# Tuning an antibody against a helix-turn-helix regulator

The target is a helix-turn-helix transcriptional regulator from Alcaligenaceae. Its binding site spans two loop stretches, Pro38 to Ser40 and Asp77 to Gly80, plus helical residues including Arg36, Thr43, Arg47, Leu75 and Ala76.

Target: MNVTHTAAAGRAFTGRGPVDAIRPEGLYRWKEFADRIPYSRETWRQRVNAGTAPKPAQQTGACTAWRGQDLLDWLADPMGYKAPSPETA

Starting antibody Fv: VH: EVQLVESGGGLVQPGGSLRLSCAASGFTVSDDVIHWVRQAPGKGLEWVASINPRFGRTYYADSVKGRFTISADTSKNTAYLQMNSLRAEDTAVYYCARTNPGSLGFYAMDYWGQGTLVTVSS VL: DIQMTQSPSSLSASVGDRVTITCRASQSIELLLAWYQQKPGKAPKLLIYSAKNLQSGVPSRFSGSRSGTDFTLTISSLQPEDFATYYCQQSYDPPLTFGEGTKVEIK

Predicted structure:
């Protein structure tokens, strides 16, 4: 995340506000797609833990990110989404 | 232009069967969630069933579970409601409606058909 | 099941009045509430989605708000074409459920 920490130059980091579109191959942090989610961050976390929202594809230190395809799959059927079973994934 | 057209309603005796159709145009049925919502004469709206054809998921109200089957034929861009073991309380106008996945509405139903009347009476 | 309790069941109002309709969810549904308008003999029409968002083509006199599990539809200045029955609907968990409806009549 802070790889470019352009240091004192303010905000030259990879953090961004909402994206214009979620692409299947992209990786997205909460703030980049939250405007499409009617839940609070805490409810989203609860759904991730329950398997009714996608697990992060990347969770390292301060960087948690979701795969665009997984977000699009959830957005296509939020009420019915089930995270893939480890046995069949 | 998005359109939904229901058909197949009519008069049927208790215990009988009917199959309703919801023909869609202006969008692809497999990309959306299709709902059936009914309204008994003089009454409010009651959700009946939903299908998400992309994921093969179906949902039913308890009042119809085991008697009604929602399905979709993507080659005909049409959803269906097979209604078996019909009862007097199933008498209603049946609407089909859609939800565009990824909209901020999250199963808000943005387009509705005109409705088709089902009357279950001796 | 999530019950939606809508009030009042009916109201009478004059053109130009500010009208408010309330819908209470039996549990938290976050923002997953829609409002519909239905005129006699017609299908429902979506007005508001996700509690606060105006559907395209709906006049700006319609608005939605949320306080906890209480949701409100407001018509800021009632017009002749607004006399109809209004329904709320939650889409948080199946079964999808509607409020009982509020009939808005000409006074």
């Amino acid at each position: 995340m802070n790889v470019t920490h352009t240091a004192a130059a303010g905000r030259a980091f990879t953090g961004r506000g909402p994206v214009d579109a979620i692409r299947p191959e992209g990786l997205y942090r909460w703030k980049e797609f939250a405007d499409r989610i009617p839940y609070s961050r805490e409810t989203w976390r609860q759904r991730v833990n329950a398997g009714t929202a996608p697990k992060p594809a990347q969770q390292t230190g301060a960087c948690t990110a979701w795969r665009g395809q997984d977000l699009l799959d959830w957005l296509a059927d939020p009420m019915g989404y089930k995270a893939p079973s480890p046995e069949t994934a | 232009e998005v359109q939904l057209v229901e058909s197949g309603g009519g008069l049927v005796q208790p215990g009988g069967s009917l199959r309703l159709s919801c023909a869609a145009s202006g969008f692809t049925v497999s990309d959306d969630v299709i709902h059936w919502v009914r309204q008994a004469p003089g009454k409010g709206l009651e959700w009946v069933a939903s299908i998400n054809p992309r994921f093969g998921r179906t949902y039913y109200a308890d009042s119809v579970k085991g008697r009604f089957t929602i399905s979709a034929d993507t080659s005909k861009n049409t959803a269906y409601l097979q209604m078996n073991s019909l009862r007097a309380e199933d008498t209603a106008v049946y609407y089909c409606a859609r939800t565009n996945p990824g909209s901020l509405g999250f199963y808000a139903m943005d387009y509705w058909g005109q409705g088709t009347l089902v009357t279950v009476s001796s | 099941d999530i019950q939606m309790t809508q009030s009042p069941s009916s109201l009478s109002a004059s053109v130009g009045d500010r009208v408010t309709i309330t819908c209470r969810a039996s549990q938290s549904i976050e923002l997953l509430l829609a409002w519909y308008q239905q005129k006699p003999g017609k299908a429902p029409k979506l007005l508001i989605y996700s509690a606060k968002n105006l559907q395209s083509g709906v006049p700006s006199r319609f608005s939605g708000s949320r306080s906890g599990t209480d949701f409100t539809l407001t018509i800021s200045s009632l017009q002749p074409e607004d006399f109809a029955t209004y329904y709320c609907q939650q889409s948080y968990d199946p079964p999808l459920t509607f409020g009982e409806g509020t009939k808005v009549e000409i006074k």

Numbering runs sequentially along each chain. Antibody residues are marked heavy or light; unmarked ones belong to the target. Every structure and outcome here is computed, not measured.

## Trial 1: light Leu32Val and Tyr92Phe

What comes of trimming side chains in CDR-L1 and CDR-L3?

Result: Binding is predicted to improve, and both swaps carry forward. Light Val32 still touches Pro38 and Tyr39. Light Phe92, lacking tyrosine's hydroxyl, keeps Tyr39, adds packing on Thr43 and Arg47, and hydrogen-bonds to Arg47 through its backbone. Neither swap can claim the credit alone.

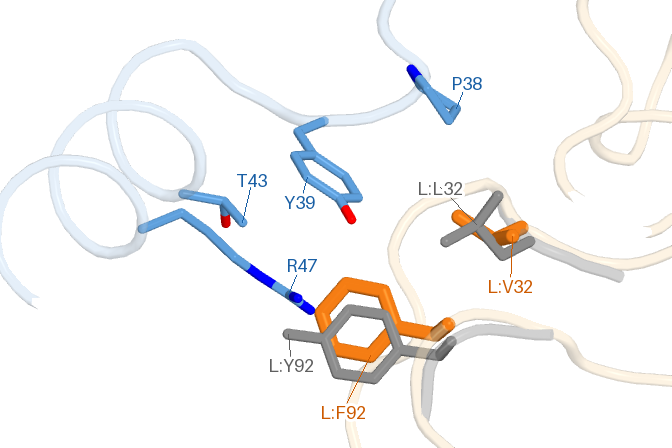
Light Tyr92Phe and Leu32Val by Pro38, Tyr39, Thr43 and Arg47, with old side chains gray, new ones orange and target residues blue. Throughout, dashed lines are the polar contacts of just the one model drawn; the text goes by what most predictions agree on, which may be fewer bonds.

## Trial 2: heavy Arg57Lys

Are positive charges interchangeable in CDR-H2?

Result: This variant is less likely to bind, by the model. Lysine keeps the Asp77 salt bridge and trades packing on Gly80 for a hydrogen bond to its backbone. Arginine's broad, flat tip may fit better.

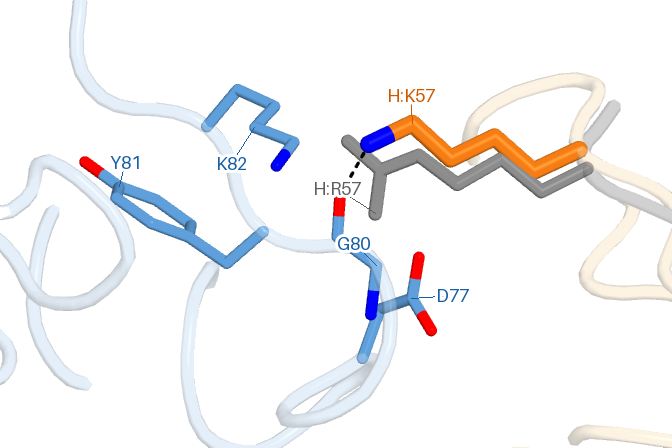
Heavy Arg57Lys near Asp77 and Gly80.

## Trial 3: light Leu31Asn and Phe92Leu

How does a polar CDR-L1 residue pair with an aliphatic one in CDR-L3?

Result: The pair is predicted to impair binding severely. Light Leu31 had a backbone hydrogen bond with Pro38, and light Phe92 covered Tyr39, Thr43 and Arg47. No reliable pose remains to show which swap matters.

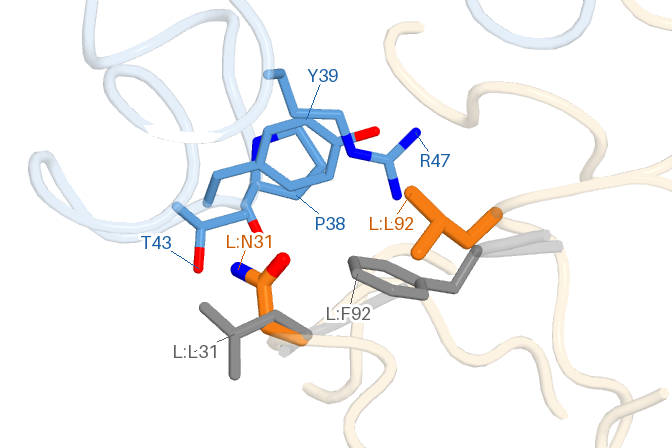
Light Phe92Leu and Leu31Asn, overlaid on the earlier pose near Pro38, Tyr39, Thr43 and Arg47.

## Trial 4: heavy Tyr107Thr

What does a small polar residue do at this CDR-H3 position?

Result: The model rates binding less likely. Tyrosine packed along Asp77 to Met79 and hydrogen-bonded to both ends. Threonine only grazes Pro38, and is probably too short to fill the space.

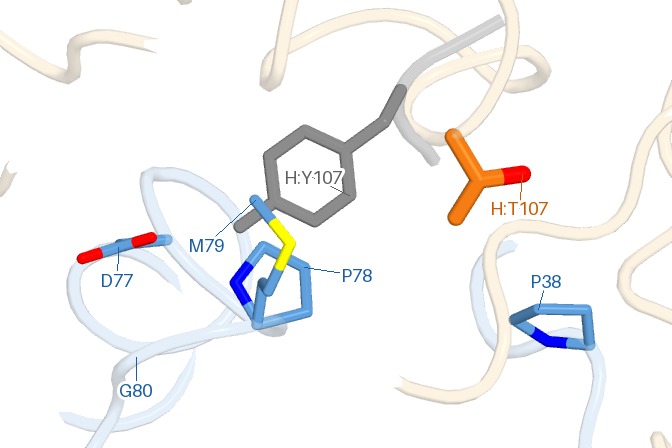
Heavy Tyr107Thr near Pro38, Asp77, Pro78 and Met79.

## Trial 5: heavy Gly56Asp and Gly102Arg, light Pro94Leu

What if CDR-H2 and CDR-H3 gain charges while CDR-L3 loses a proline?

Result: Predicted binding is essentially unchanged, so the current lead stays. Neither heavy position engages the target steadily, before or after. Light Leu94 rests on Met79 as proline did, though heavy Tyr59 and Tyr107 lose some contacts.

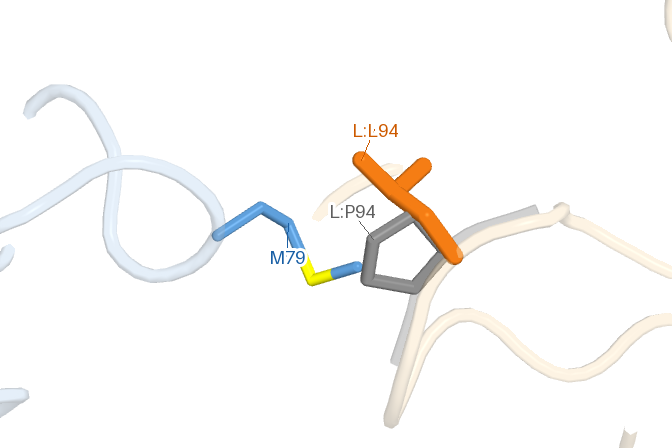
Light Pro94Leu beside Met79.

## Trial 6: light Glu30Ile

How does a hydrophobic residue fare in place of this CDR-L1 acid?

Result: Binding becomes far less likely, by the model. Glutamate hydrogen-bonded to Thr43 and to Ser40's side chain and backbone. Isoleucine's side chain cannot accept those bonds, which may explain why no dependable pose emerges.

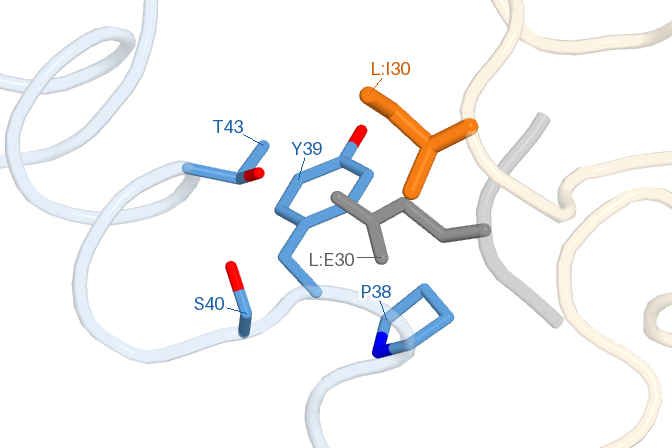
Light Glu30Ile near Tyr39, Ser40 and Thr43.

## Trial 7: heavy Asn52Gly

What follows from removing this CDR-H2 side chain?

Result: The swap is predicted to impair binding. Asparagine hydrogen-bonded to Ala76's backbone and packed on Asp77, which glycine hardly reaches. Heavy Pro53 replaces heavy Phe55 against both, and heavy Arg57 loses its salt bridge, suggesting that asparagine positions the loop.

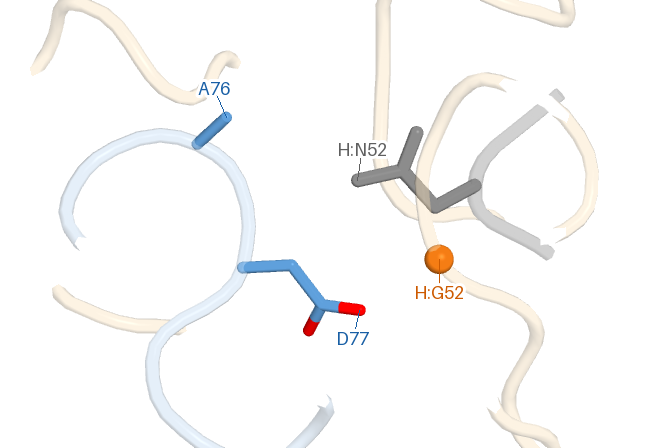
Heavy Asn52Gly beside Ala76 and Asp77.

## Trial 8: heavy Asn52Asp and Tyr59Ser, light Glu30Pro

What happens when three hydrogen-bonding residues in CDR-H2 and CDR-L1 change together?

Result: Predicted binding falls sharply, with no trustworthy pose. Aspartate would bring negative charge near Asp77, serine lacks tyrosine's reach toward Met79 and Gly80, and proline cannot replace glutamate's bonds to Ser40 and Thr43. Any could contribute.

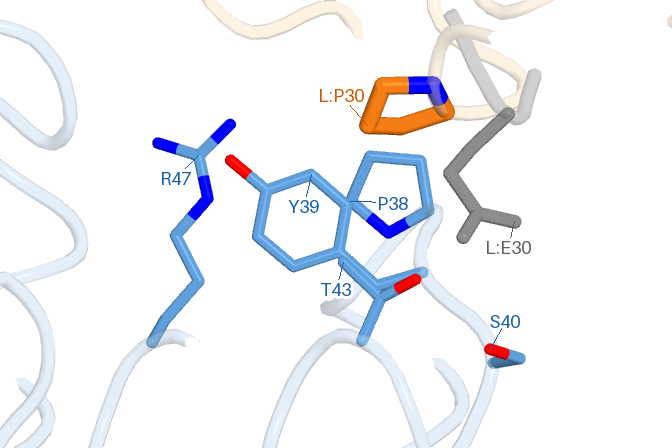
Light Glu30Pro, overlaid on the earlier pose near Tyr39, Ser40 and Thr43.

## Trial 9: heavy Tyr59Arg, Phe106Tyr and Tyr107Ser

How does the interface respond to changing three aromatics across CDR-H2 and CDR-H3?

Result: Together they are predicted to impair binding. Heavy Arg59 hydrogen-bonds to Met79's backbone but loses tyrosine's packing. Heavy Tyr106 keeps Pro38 and Pro78 while dropping Arg36, Trp74 and Leu75, and heavy Ser107 makes no lasting contact. Thinner packing is a plausible cause.

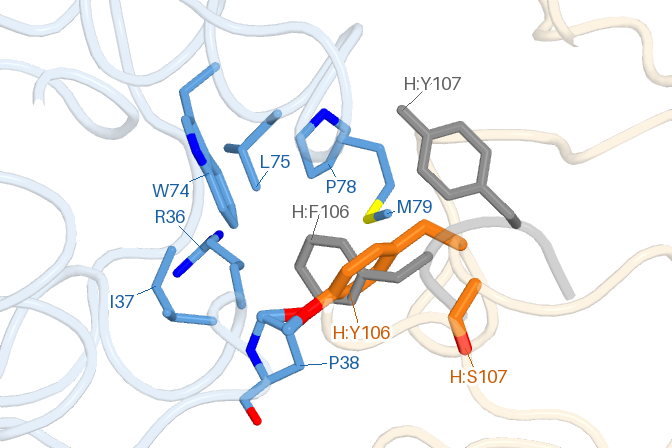
Heavy Phe106Tyr and Tyr107Ser near Pro38, Trp74, Leu75, Pro78 and Met79.

## Trial 10: light Glu30Asp

Does the length of the CDR-L1 acid matter?

Result: Aspartate is more likely to bind, by the model, and enters the current lead. It still hydrogen-bonds to Thr43 and Ser40's backbone, and now packs on Ser40, while light Leu31 settles against Pro38. The shorter acid may draw the loop closer.

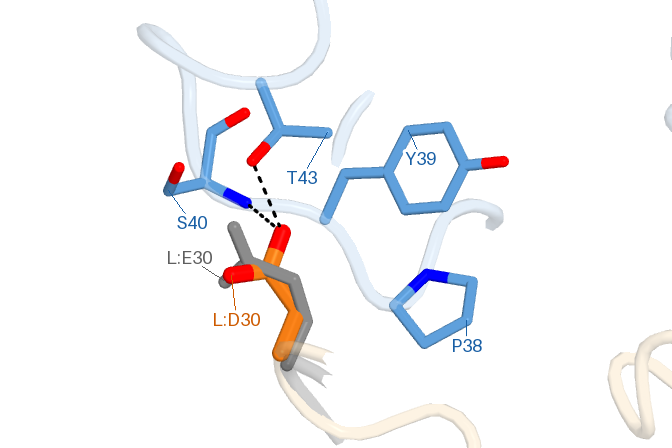
Light Glu30Asp near Pro38, Tyr39, Ser40 and Thr43.

## Trial 11: heavy Tyr59Gly and light Asp30Glu

What about a glycine in CDR-H2 alongside the longer acid?

Result: The combination is predicted to impair binding. Glycine gives up tyrosine's hydrogen bond to Asp77 and packing on Met79 and Gly80. Glutamate keeps the hydrogen bonds but stops packing on Ser40. It already trailed aspartate, so glycine's share is uncertain.

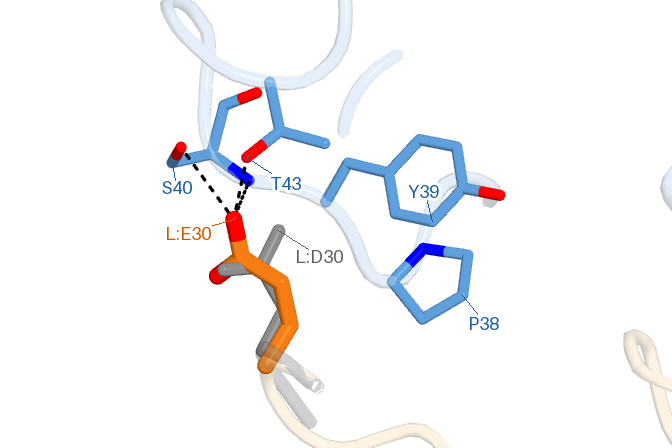
Light Asp30Glu near Tyr39, Ser40 and Thr43.

## Trial 12: heavy Ser103Ile

What does extra hydrophobic bulk do here in CDR-H3?

Result: Predicted binding holds about level, and the swap is not kept. Neither residue contacts the target consistently. Elsewhere, heavy Phe106 gains Tyr39 while light Phe92 loses packing on Arg47.

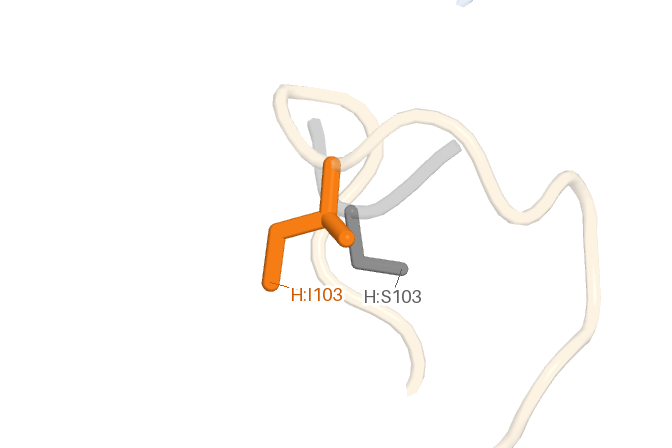
Heavy Ser103Ile, with no target residue close enough to draw.

## Trial 13: heavy Asp32Tyr, Pro101Leu and Gly102Arg

How do larger side chains fare in CDR-H1 and CDR-H3?

Result: The model finds binding about as likely, leaving the current lead in place. Heavy Leu101 touches Pro78 where proline touched Ala76, and heavy Arg54 loses its Asp73 salt bridge. The other two positions remain without steady contacts.

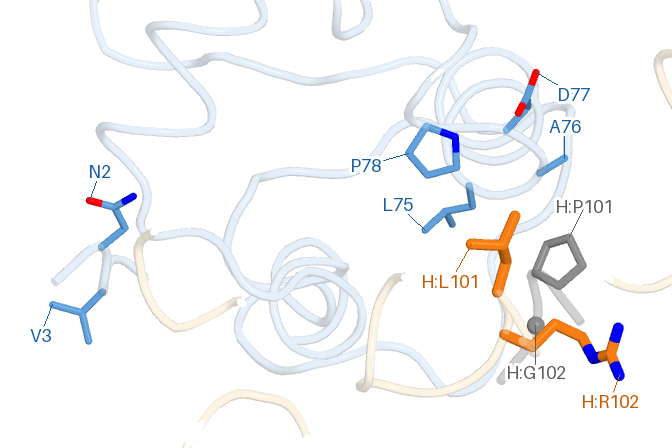
Heavy Pro101Leu and Gly102Arg near Ala76, Asp77 and Pro78.

## Trial 14: heavy Arg57Lys, Tyr59Asp and Tyr107Phe

What if three of Asp77's partners in CDR-H2 and CDR-H3 change at once?

Result: Binding is far less likely, by the model. All three lose their bonds to Asp77, though heavy Asn52 gains one. Heavy Phe107 still packs broadly, but heavy Asp59 disengages, perhaps repelled by Asp77.

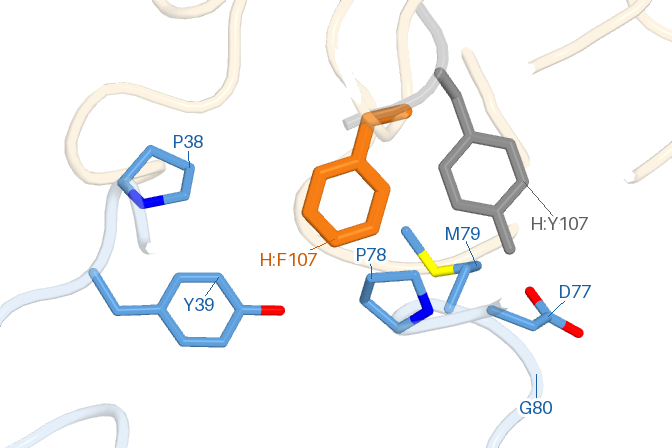
Heavy Tyr107Phe near Pro38, Tyr39, Asp77, Pro78 and Met79.

## Trial 15: heavy Pro101Leu and Leu104Ala

What comes of enlarging one CDR-H3 residue and shrinking another?

Result: This pair is predicted to improve binding and carries forward. Heavy position 101 again shifts from Ala76 to Pro78, a suitable partner for leucine, while heavy Ala104 still touches Arg36. Heavy Asn52 takes over from heavy Tyr59 in hydrogen-bonding to Asp77, and the Asp73 salt bridge goes. These contacts do not clearly explain the gain.

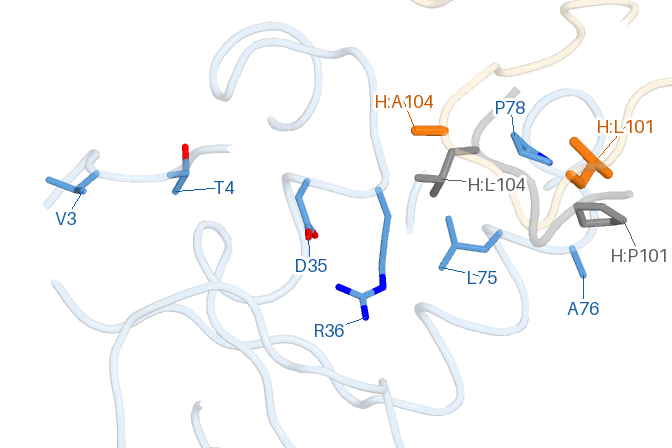
Heavy Pro101Leu and Leu104Ala near Arg36, Ala76 and Pro78.

## Trial 16: heavy Phe106Met and Tyr107Leu, light Leu31Tyr

What if CDR-H3 gives up two rings while CDR-L1 gains one?

Result: The model rates binding more likely, and all three swaps join the current lead. Heavy Met106 keeps Pro38 and Pro78, exchanging Ile37 and Trp74 for Leu75. Heavy Leu107 turns from Pro78 and Met79 to Pro38 and Tyr39, while light Tyr31 lets go of Pro38. Flexible hydrophobic side chains may fit this patch better, but no swap is isolated.

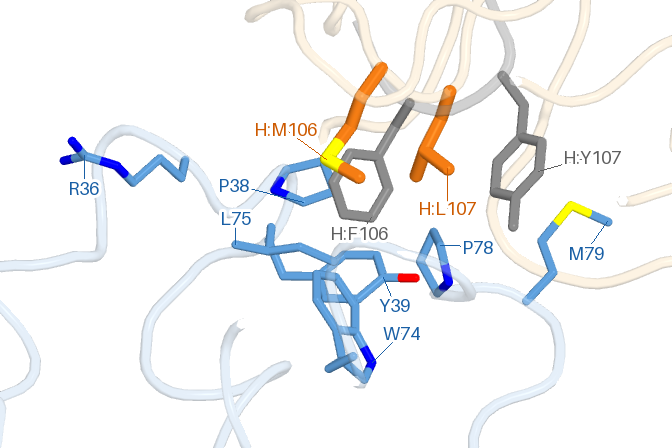
Heavy Phe106Met and Tyr107Leu near Pro38, Tyr39, Leu75 and Pro78.

## Trial 17: heavy Asn52Asp and light Asp30Glu

How does a new acid in CDR-H2 combine with a longer one in CDR-L1?

Result: The two are predicted to impair binding greatly, and no credible pose forms. Earlier designs docked with light Glu30, so suspicion falls on heavy Asp52. It cannot donate asparagine's hydrogen bonds to Ala76 and Asp77, and may repel the latter.

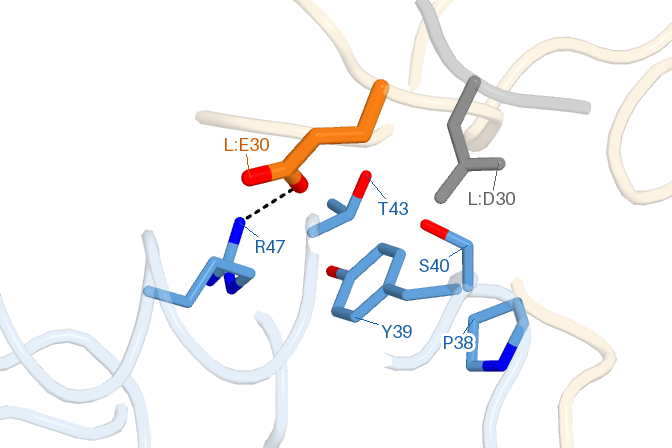
Light Asp30Glu near Tyr39, Ser40 and Thr43.

## The resulting design

The best design comes from trial 16. It has a confidently modelled interface and is predicted to be far more likely to bind than the start. It carries heavy Pro101Leu, Leu104Ala, Phe106Met and Tyr107Leu, with light Glu30Asp, Leu31Tyr, Leu32Val and Tyr92Phe.

Final sequence: VH: EVQLVESGGGLVQPGGSLRLSCAASGFTVSDDVIHWVRQAPGKGLEWVASINPRFGRTYYADSVKGRFTISADTSKNTAYLQMNSLRAEDTAVYYCARTNLGSAGMLAMDYWGQGTLVTVSS VL: DIQMTQSPSSLSASVGDRVTITCRASQSIDYVLAWYQQKPGKAPKLLIYSAKNLQSGVPSRFSGSRSGTDFTLTISSLQPEDFATYYCQQSFDPPLTFGEGTKVEIK

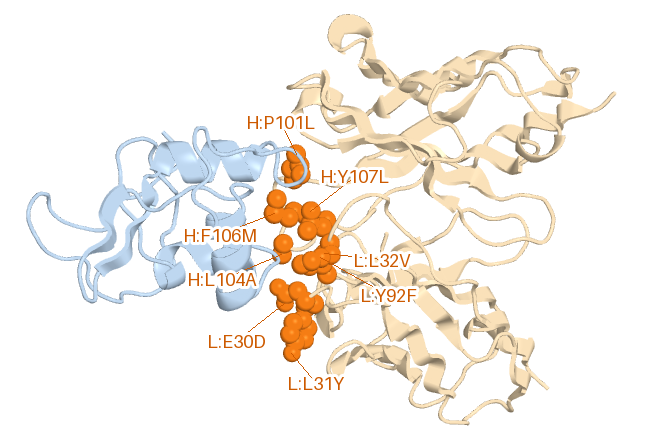
The final complex, with the target pale blue, the binder pale orange and changed side chains as orange spheres.

## What this target wants

The predictions favor polar anchors flanking a hydrophobic center. On one side, a short acid at light 30 hydrogen-bonds to Ser40 and Thr43. Beside it, aromatic light Phe92 covers Tyr39, Thr43 and Arg47, and light Asp93, never varied, pairs with Arg47.

On the other side, they favor a neutral hydrogen-bond donor at heavy 52 for Ala76 and Asp77, arginine at heavy 57 for Asp77, and tyrosine at heavy 59 for Met79 and Gly80. In between, leucine or methionine at heavy 101, 106 and 107 suits the patch formed by Pro38, Tyr39, Leu75 and Pro78.

The predictions argue against a nonpolar light 30, glycine at heavy 52 and small polar residues at heavy 107. Acids facing Asp77 also look unfavorable, though they appear only alongside other swaps.